# Mutations in a minibinder against a SelB C-terminal domain-containing protein

The target was a SelB C-terminal domain-containing protein from Micrococcales.

Target sequence: HDPASAGLGPAEAGVAAVEDKLRVSPFVAPESRELDALGLGSTELAAAARLGRLLRLPDEVVLLPDAPARAMRVLAALEQPFTLSQARQALGTTRRVAVPLLEHLDARGWTRRVDGSLRHVVR

Starting binder: SSEERRRIAEIIEDMMEILFYMYSRIEQEEEARGEETEESRREKEILKEMIKILYAMLERLRQ

This is the structural model for those sequences.
């Protein structure tokens, strides 16, 4: 048997298309309807995440695995502390993506909430 | 000069991105393996210290 045959199978083209889009715009995640059109349901996205091709966040947000690191580079360049709006604008994205991404960074201990809606990069 | 400081800041920012990425790769390997090892814990500690140093340098350049 050949381990390579256990890859993404028919989902390969869809995942590659998402990767291509995110390579150009790392924080502009495809909509759920785009994922559906590419044949990327929950099963396919879980497989892609298991292979290290994509990062799944809550609310059906999908990014590249290096998106958290790219986000930290952007956020570290901001005046600290920063607001959600400042982060969203700096990342060039929407609230739909920025909220679960920032919460992901919080959970990893890379950012933390400070008083109200402000955040600080943790060092 | 202020142009030189901006160039240095950009280099530091690039290095920080690399270090965060390396940290993420270690976490992914731990999850796939189902455990943190003494080696992976030590690697993460070193990366965190390097990130702290780079961030301190970046803050000084902005002043």
């Amino acid at each position: 048997h050949d381990p390579a045959s256990a890859g993404l199978g028919p989902a390969e083209a869809g995942v590659a298309a998402v990767e291509d889009k995110l390579r150009v715009s790392p924080f502009v995640a495809p909509e759920s309807r785009e994922l559906d059109a590419l044949g990327l349901g929950s099963t396919e996205l879980a497989a892609a995440a298991r292979l290290g091709r994509l990062l799944r966040l809550p609310d059906e947000v999908v990014l590249l695995p290096d998106a958290p690191a790219r986000a930290m580079r952007v956020l570290a360049a901001l005046e600290q502390p920063f607001t959600l709006s400042q982060a969203r604008q700096a990342l060039g994205t929407t609230r739909r993506v920025a909220v679960p991404l920032l919460e992901h960074l919080d959970a990893r201990g890379w950012t933390r909430r400070v008083d109200g809606s402000l955040r600080h990069v943790v060092r | 000069s202020s142009e030189e400081r901006r160039r240095i800041a950009e280099i530091i920012e690039d290095m920080m991105e690399i270090l965060f990425y390396m940290y993420s790769r270690i976490e992914q390997e731990e999850e796939a393996r189902g455990e943190e090892t003494e080696e992976s814990r030590r690697e993460k500690e070193i990366l965190k210290e390097m990130i702290k140093i780079l961030y301190a340098m970046l803050e000084r350049l902005r002043q």

Every effect described here was computed from a predicted structure, and nothing was measured.

## Binder helix 1 opposite target Arg73 and Trp110

The starting binder served as the first reference. The first candidate carried F20Q and Y23W in helix 1, where Phe20 lay against target Ala69, Met72 and Trp110, and Tyr23 touched the same tryptophan. It was predicted to bind far worse. No reliable binding mode emerged. A polar amide probably suited this nonpolar patch less than a phenyl ring did, although the two mutations were not separated.

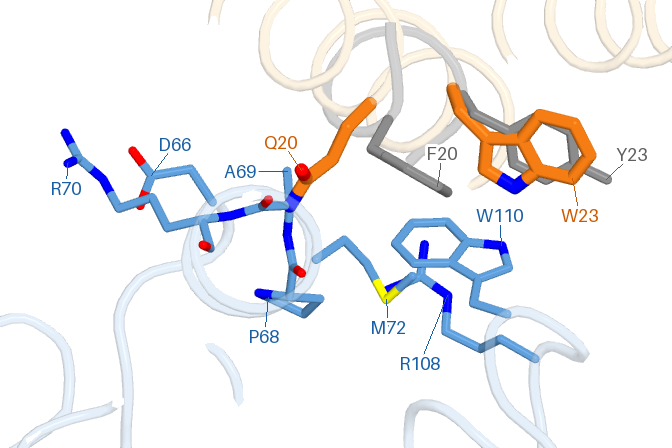
F20Q and Y23W overlaid on the reference pose, with old side chains in gray, new ones in orange, and target residues including Ala69, Met72 and Trp110 in blue. These views use one predicted model apiece and draw its polar contacts as dashes; the description keeps to bonds found in a majority of the models.

E13D shortened a side chain resting on target Arg73, while Y21F removed the hydroxyl from a ring touching target Asp66. Predicted affinity decreased sharply. The binder could not be placed with confidence, so the contacts offered no explanation.

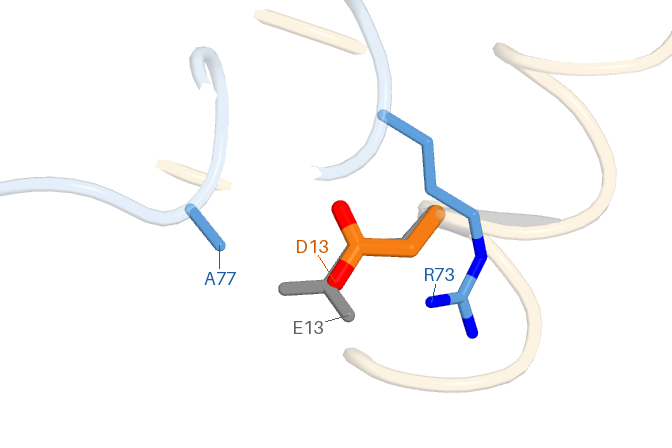
E13D overlaid on the reference pose, near target Arg73 and Ala77.

The next candidate combined E13M, beside target Arg73, with Y23H, beside target Trp110. It came out far ahead in the prediction and became the reference. Met13 kept the arginine contact and also reached target Ala77, while His23 stayed against the tryptophan. Methionine may have suited the alanine and the arginine's aliphatic stem, but either mutation could have produced the gain.

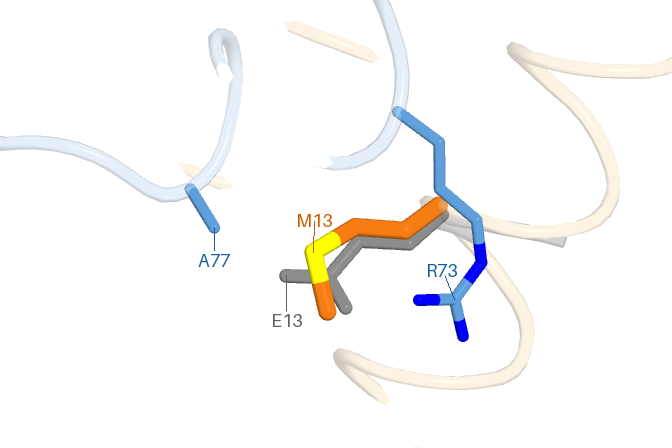
E13M with target Arg73 and Ala77.

E17K and E27A replaced two acids. Glu17 had lain along target Ala69, Arg70 and Arg73, forming a salt bridge with the last, and Glu27 had paired with target Arg108. The candidate underperformed badly in silico. The binder adopted a different pose, with Lys17 at target Asp36 and Ala37 and Ala27 making no lasting contact. Lost charge complementarity with the arginines was a likely cause.

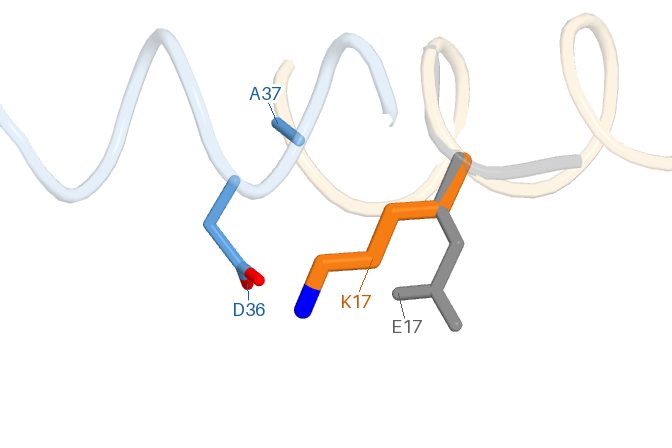
E17K near target Asp36 and Ala37, with the reference binder overlaid on the new pose.

D14W replaced an aspartate that formed a salt bridge with target Arg73, and L58W enlarged a helix 2 residue touching target Ala76. Predicted affinity fell steeply. Trp14 found no steady partner. Trp58 touched target Ala76 and Ala77, but binder Arg62 lost its hydrogen bonds to their backbone. Both the missing charge pair and crowding by the indole may have contributed.

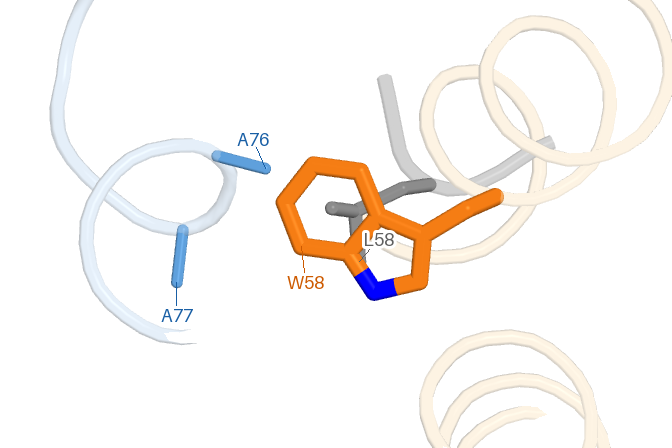
L58W with target Ala76 and Ala77.

E17M removed the acid lying along target Ala69, Arg70 and Arg73, while L58E introduced one where leucine met target Ala76. This candidate came out far behind in the prediction and had no dependable pose. Giving up a salt bridge and placing a charge against a methyl group were both plausible costs.

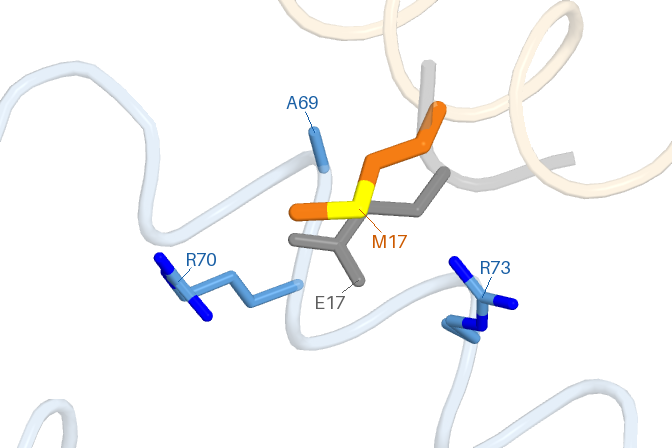
E17M with target Ala69, Arg70 and Arg73.

D14K alone reversed the charge of a residue paired with target Arg73. The binder was predicted to bind much worse. Lys14 remained against the arginine, bringing two positive charges together, and binder Tyr55 lost contact with target Ala76. Repulsion in place of attraction was the simplest interpretation.

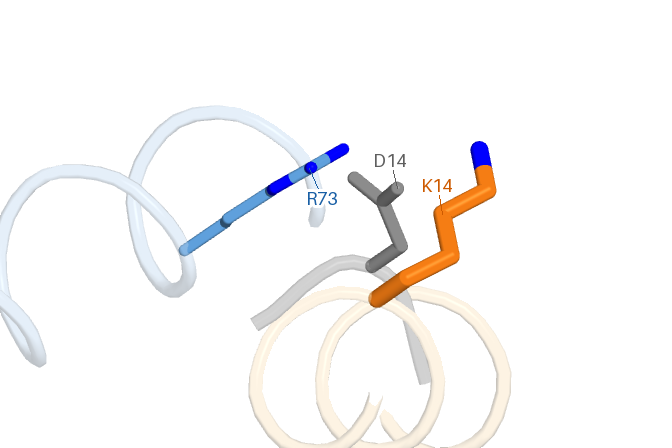
D14K with target Arg73.

D14S and E17K together altered two salt-bridge partners of target Arg73. Predicted affinity decreased greatly, and the binder's position became uncertain. With one acid neutralized and the other made basic, helix 1 probably no longer complemented this positive surface.

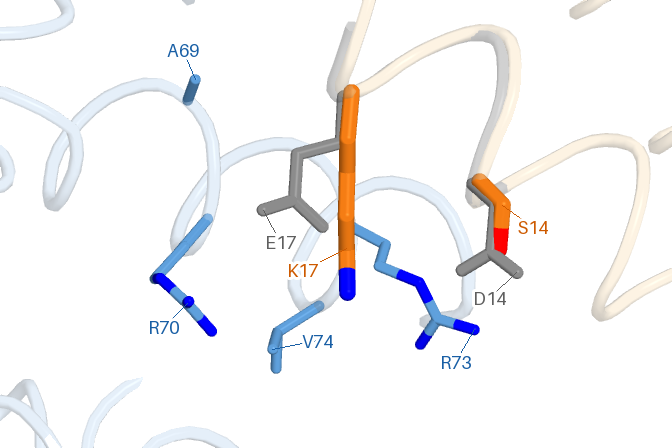
D14S and E17K overlaid on the reference pose, near target Ala69, Arg70, Arg73 and Val74.

## The target's C-terminal strand and the surface around Trp110

A32Q changed a helix 1 residue with no steady target contact, and Y55F removed the hydroxyl from a helix 2 ring touching target Ala76 and Arg123. The candidate was predicted to bind better and became the reference. Gln32 remained free, whereas Phe55 kept both contacts and added target Gln80, His120 and Val121. Losing the hydroxyl may have eased the fit against the strand, though that mutation was not tested alone.

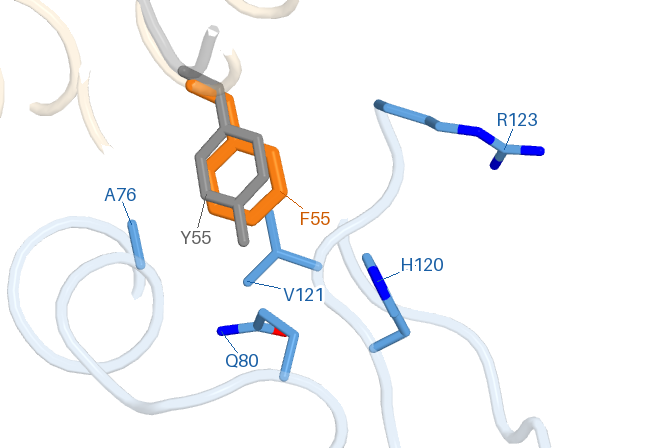
Y55F with target Ala76, Gln80, His120, Val121 and Arg123.

K48M replaced a helix 2 lysine that had no consistent partner on the target. Predicted affinity increased greatly, and the mutation was carried forward. Met48 settled against target Trp110. A long, uncharged side chain probably covered the indole without the cost of drawing a charge out of water.

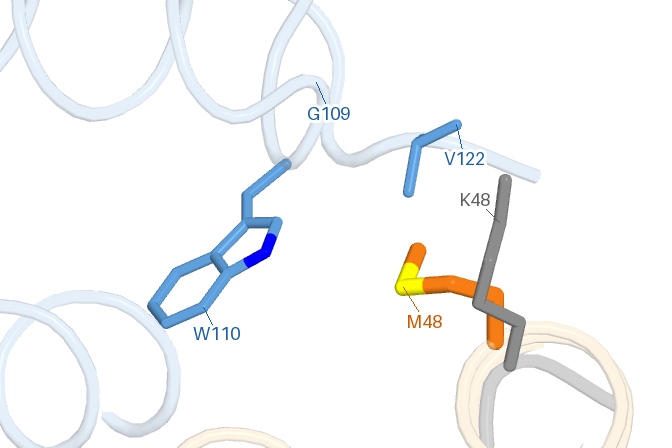
K48M with target Gly109, Trp110 and Val122.

F20L and L58V shrank two hydrophobic residues, the first against target Ala69, Met72 and Trp110 and the second against target Ala76. The pair came out far behind in the prediction. Leu20 kept the same neighbors, but Val58 only grazed its alanine. Binder Ser24 also lost a hydrogen bond to target Arg108, although some contacts formed elsewhere. The smaller side chains may have filled the interface less completely.

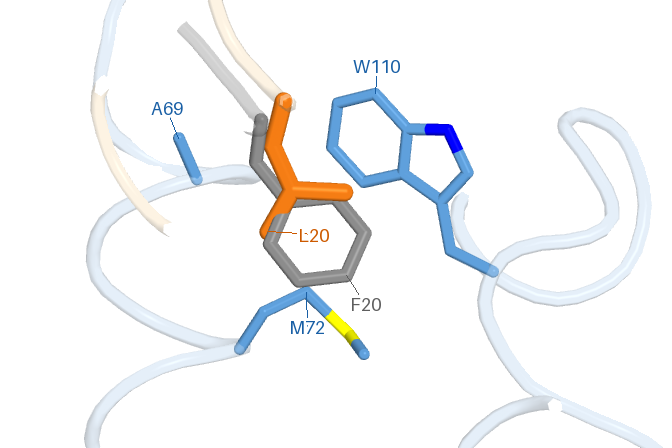
F20L with target Ala69, Met72 and Trp110.

E29A removed a helix 1 acid that made no regular contact with the target. Predicted affinity was essentially unchanged, and the reference was retained. Ala29 also stayed clear, consistent with a position outside the interface.

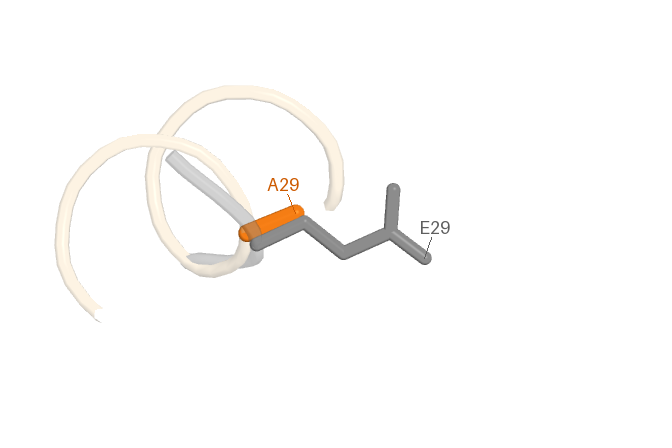
E29A, with no target residue close enough to be drawn.

M48V put a short, branched residue in place of the methionine on target Trp110. The candidate underperformed the reference in silico. Val48 made no persistent target contact, suggesting that this position needed reach as well as hydrophobicity.

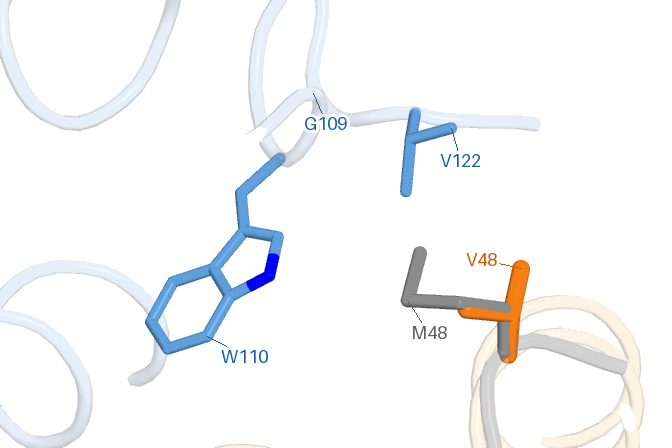
M48V with target Gly109, Trp110 and Val122.

## Polar contacts around target Arg73, His104 and Arg108

M13L changed the residue resting on target Arg73 and Ala77, and S24E replaced a serine hydrogen-bonded to target Arg108. This candidate outperformed the reference in silico and replaced it. Leu13 added a contact with target Ala76. Glu24 formed a salt bridge with target Arg108, hydrogen-bonded to target His104 and touched target Trp110. New hydrogen bonds also joined binder His23 to that tryptophan and binder Gln32 to the backbone of target Arg50. Glutamate's length and charge plausibly suited the basic site, but the leucine may have shared in the gain.

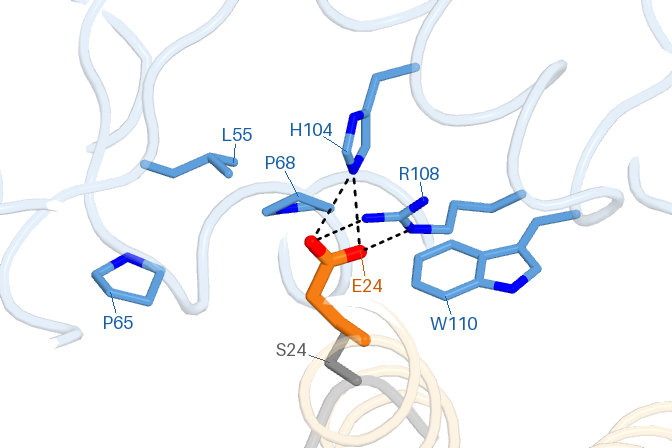
S24E with nearby target residues, including His104, Arg108 and Trp110.

D14N neutralized an acid paired with target Arg73, while K52R exchanged the basic residue lying against target Arg123. The candidate came out about level in the prediction and was not adopted. Asn14 hydrogen-bonded to target Arg73, and Arg52 kept the lysine's contact. A neutral hydrogen-bond acceptor seemed adequate at position 14, perhaps because neighboring acids remained.

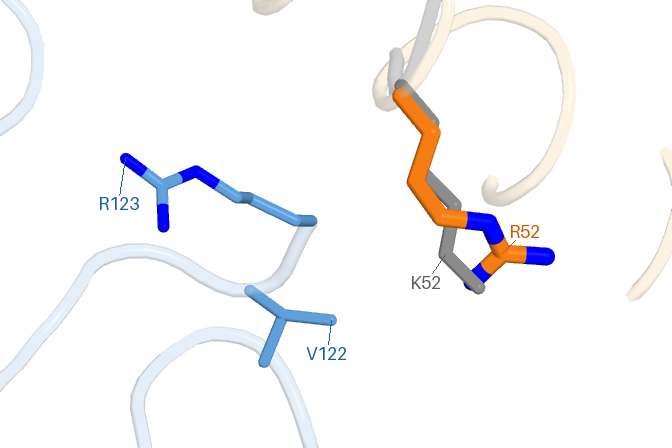
K52R with target Val122 and Arg123.

D14N, opposite target Arg73, was next combined with F20D, which replaced the ring on target Ala69, Met72 and Trp110. The binder was predicted to bind far worse, and no well-defined pose was found. Because D14N had been tolerated alongside K52R, the likelier cause was the small, charged Asp20 at a nonpolar patch.

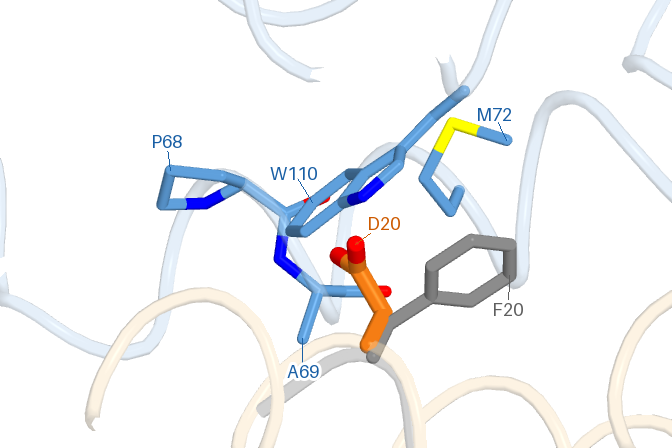
F20D overlaid on the reference pose, near target Pro68, Ala69, Met72 and Trp110.

E10Q neutralized another salt-bridge partner of target Arg73, and H23W enlarged the ring that touched and hydrogen-bonded to target Trp110. Predicted affinity decreased. Gln10 held the arginine through a hydrogen bond, while Trp23 touched the tryptophan without one. Binder Met48 lost its contact with that tryptophan, and binder Glu24 and Gln32 lost their hydrogen bonds to target His104 and Arg50. The larger ring may have disturbed its neighbors, although the lost charge could also have mattered.

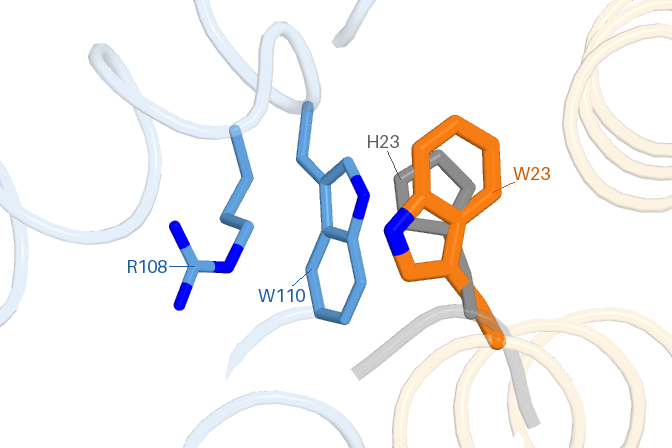
H23W with target Arg108 and Trp110.

## Binder helix 2 opposite target Ala76 and Gln80

L58F altered the leucine on target Ala76, and E59H replaced an acid that only brushed target Gln80, His120 and Arg123. Predicted affinity hardly moved, so the reference stood. Phe58 shifted to target Ala77, and His59 hydrogen-bonded to the backbone of target Ala76. That alanine lost its contact with binder Leu13 and its hydrogen bond to binder Arg62, so gains and losses may have cancelled.

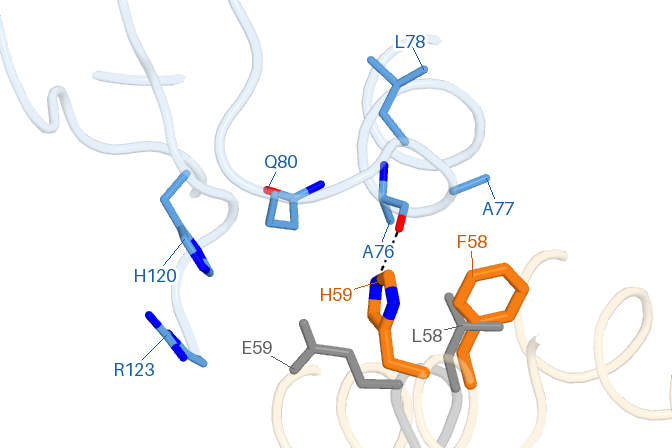
L58F and E59H with target residues including Ala76, Ala77 and Gln80.

F55Q replaced the ring touching target Ala76, Gln80, His120, Val121 and Arg123, and E59Y changed the loosely engaged acid one turn away. The candidate was predicted to bind about as well as the reference and was not kept. Gln55 retained only target Val121, Tyr59 had no stable partner, and binder Met48 gained target Val122. The contacts did not explain this tolerance, which suggested that Phe55 contributed less than its broad footprint implied.

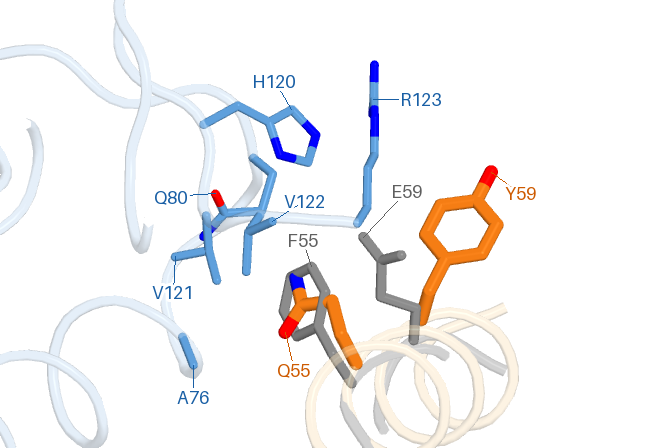
F55Q and E59Y with target Ala76, Gln80 and His120 through Arg123.

## The whole interface

The best design was the reference established by M13L and S24E. Relative to the starting binder, it carried E13L, Y23H, S24E, A32Q, K48M and Y55F. It was predicted to bind far better than the start, with a confidently modelled interface.

Final binder: SSEERRRIAEIILDMMEILFYMHERIEQEEEQRGEETEESRREKEILMEMIKILFAMLERLRQ

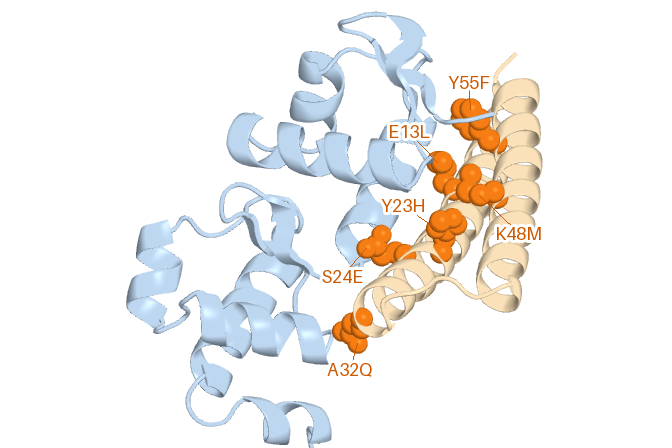
The final complex, with the target in pale blue, the binder in pale orange and side chains that differ from the start as orange spheres.

The predictions favored a hydrophobic center flanked by acids. At the center, binder Phe20 covered target Ala69, Met72 and Trp110. That tryptophan was best served by a long nonpolar residue at binder position 48, the only gain traced to a single mutation, and apparently by a compact, hydrogen-bonding ring at position 23. Binder Leu13, Met16 and Leu58 supplied nonpolar contacts around target Ala76, whose backbone was held by binder Arg62. On the flanks, binder Glu10, Asp14 and Glu17 paired with target Arg73, while binder Glu24, Glu27 and Glu31 paired with target Arg108.

Binder positions 29, 52, 55 and 59 tolerated change, and Asn14 and Phe58 were accommodated in the pairs tested. The predictions most clearly disfavored a positive charge at position 14 and a short side chain at position 48. Paired mutations also argued, less directly, against removing the acid at position 17, making position 20 smaller or polar, and placing a charged, very bulky or undersized residue at position 58.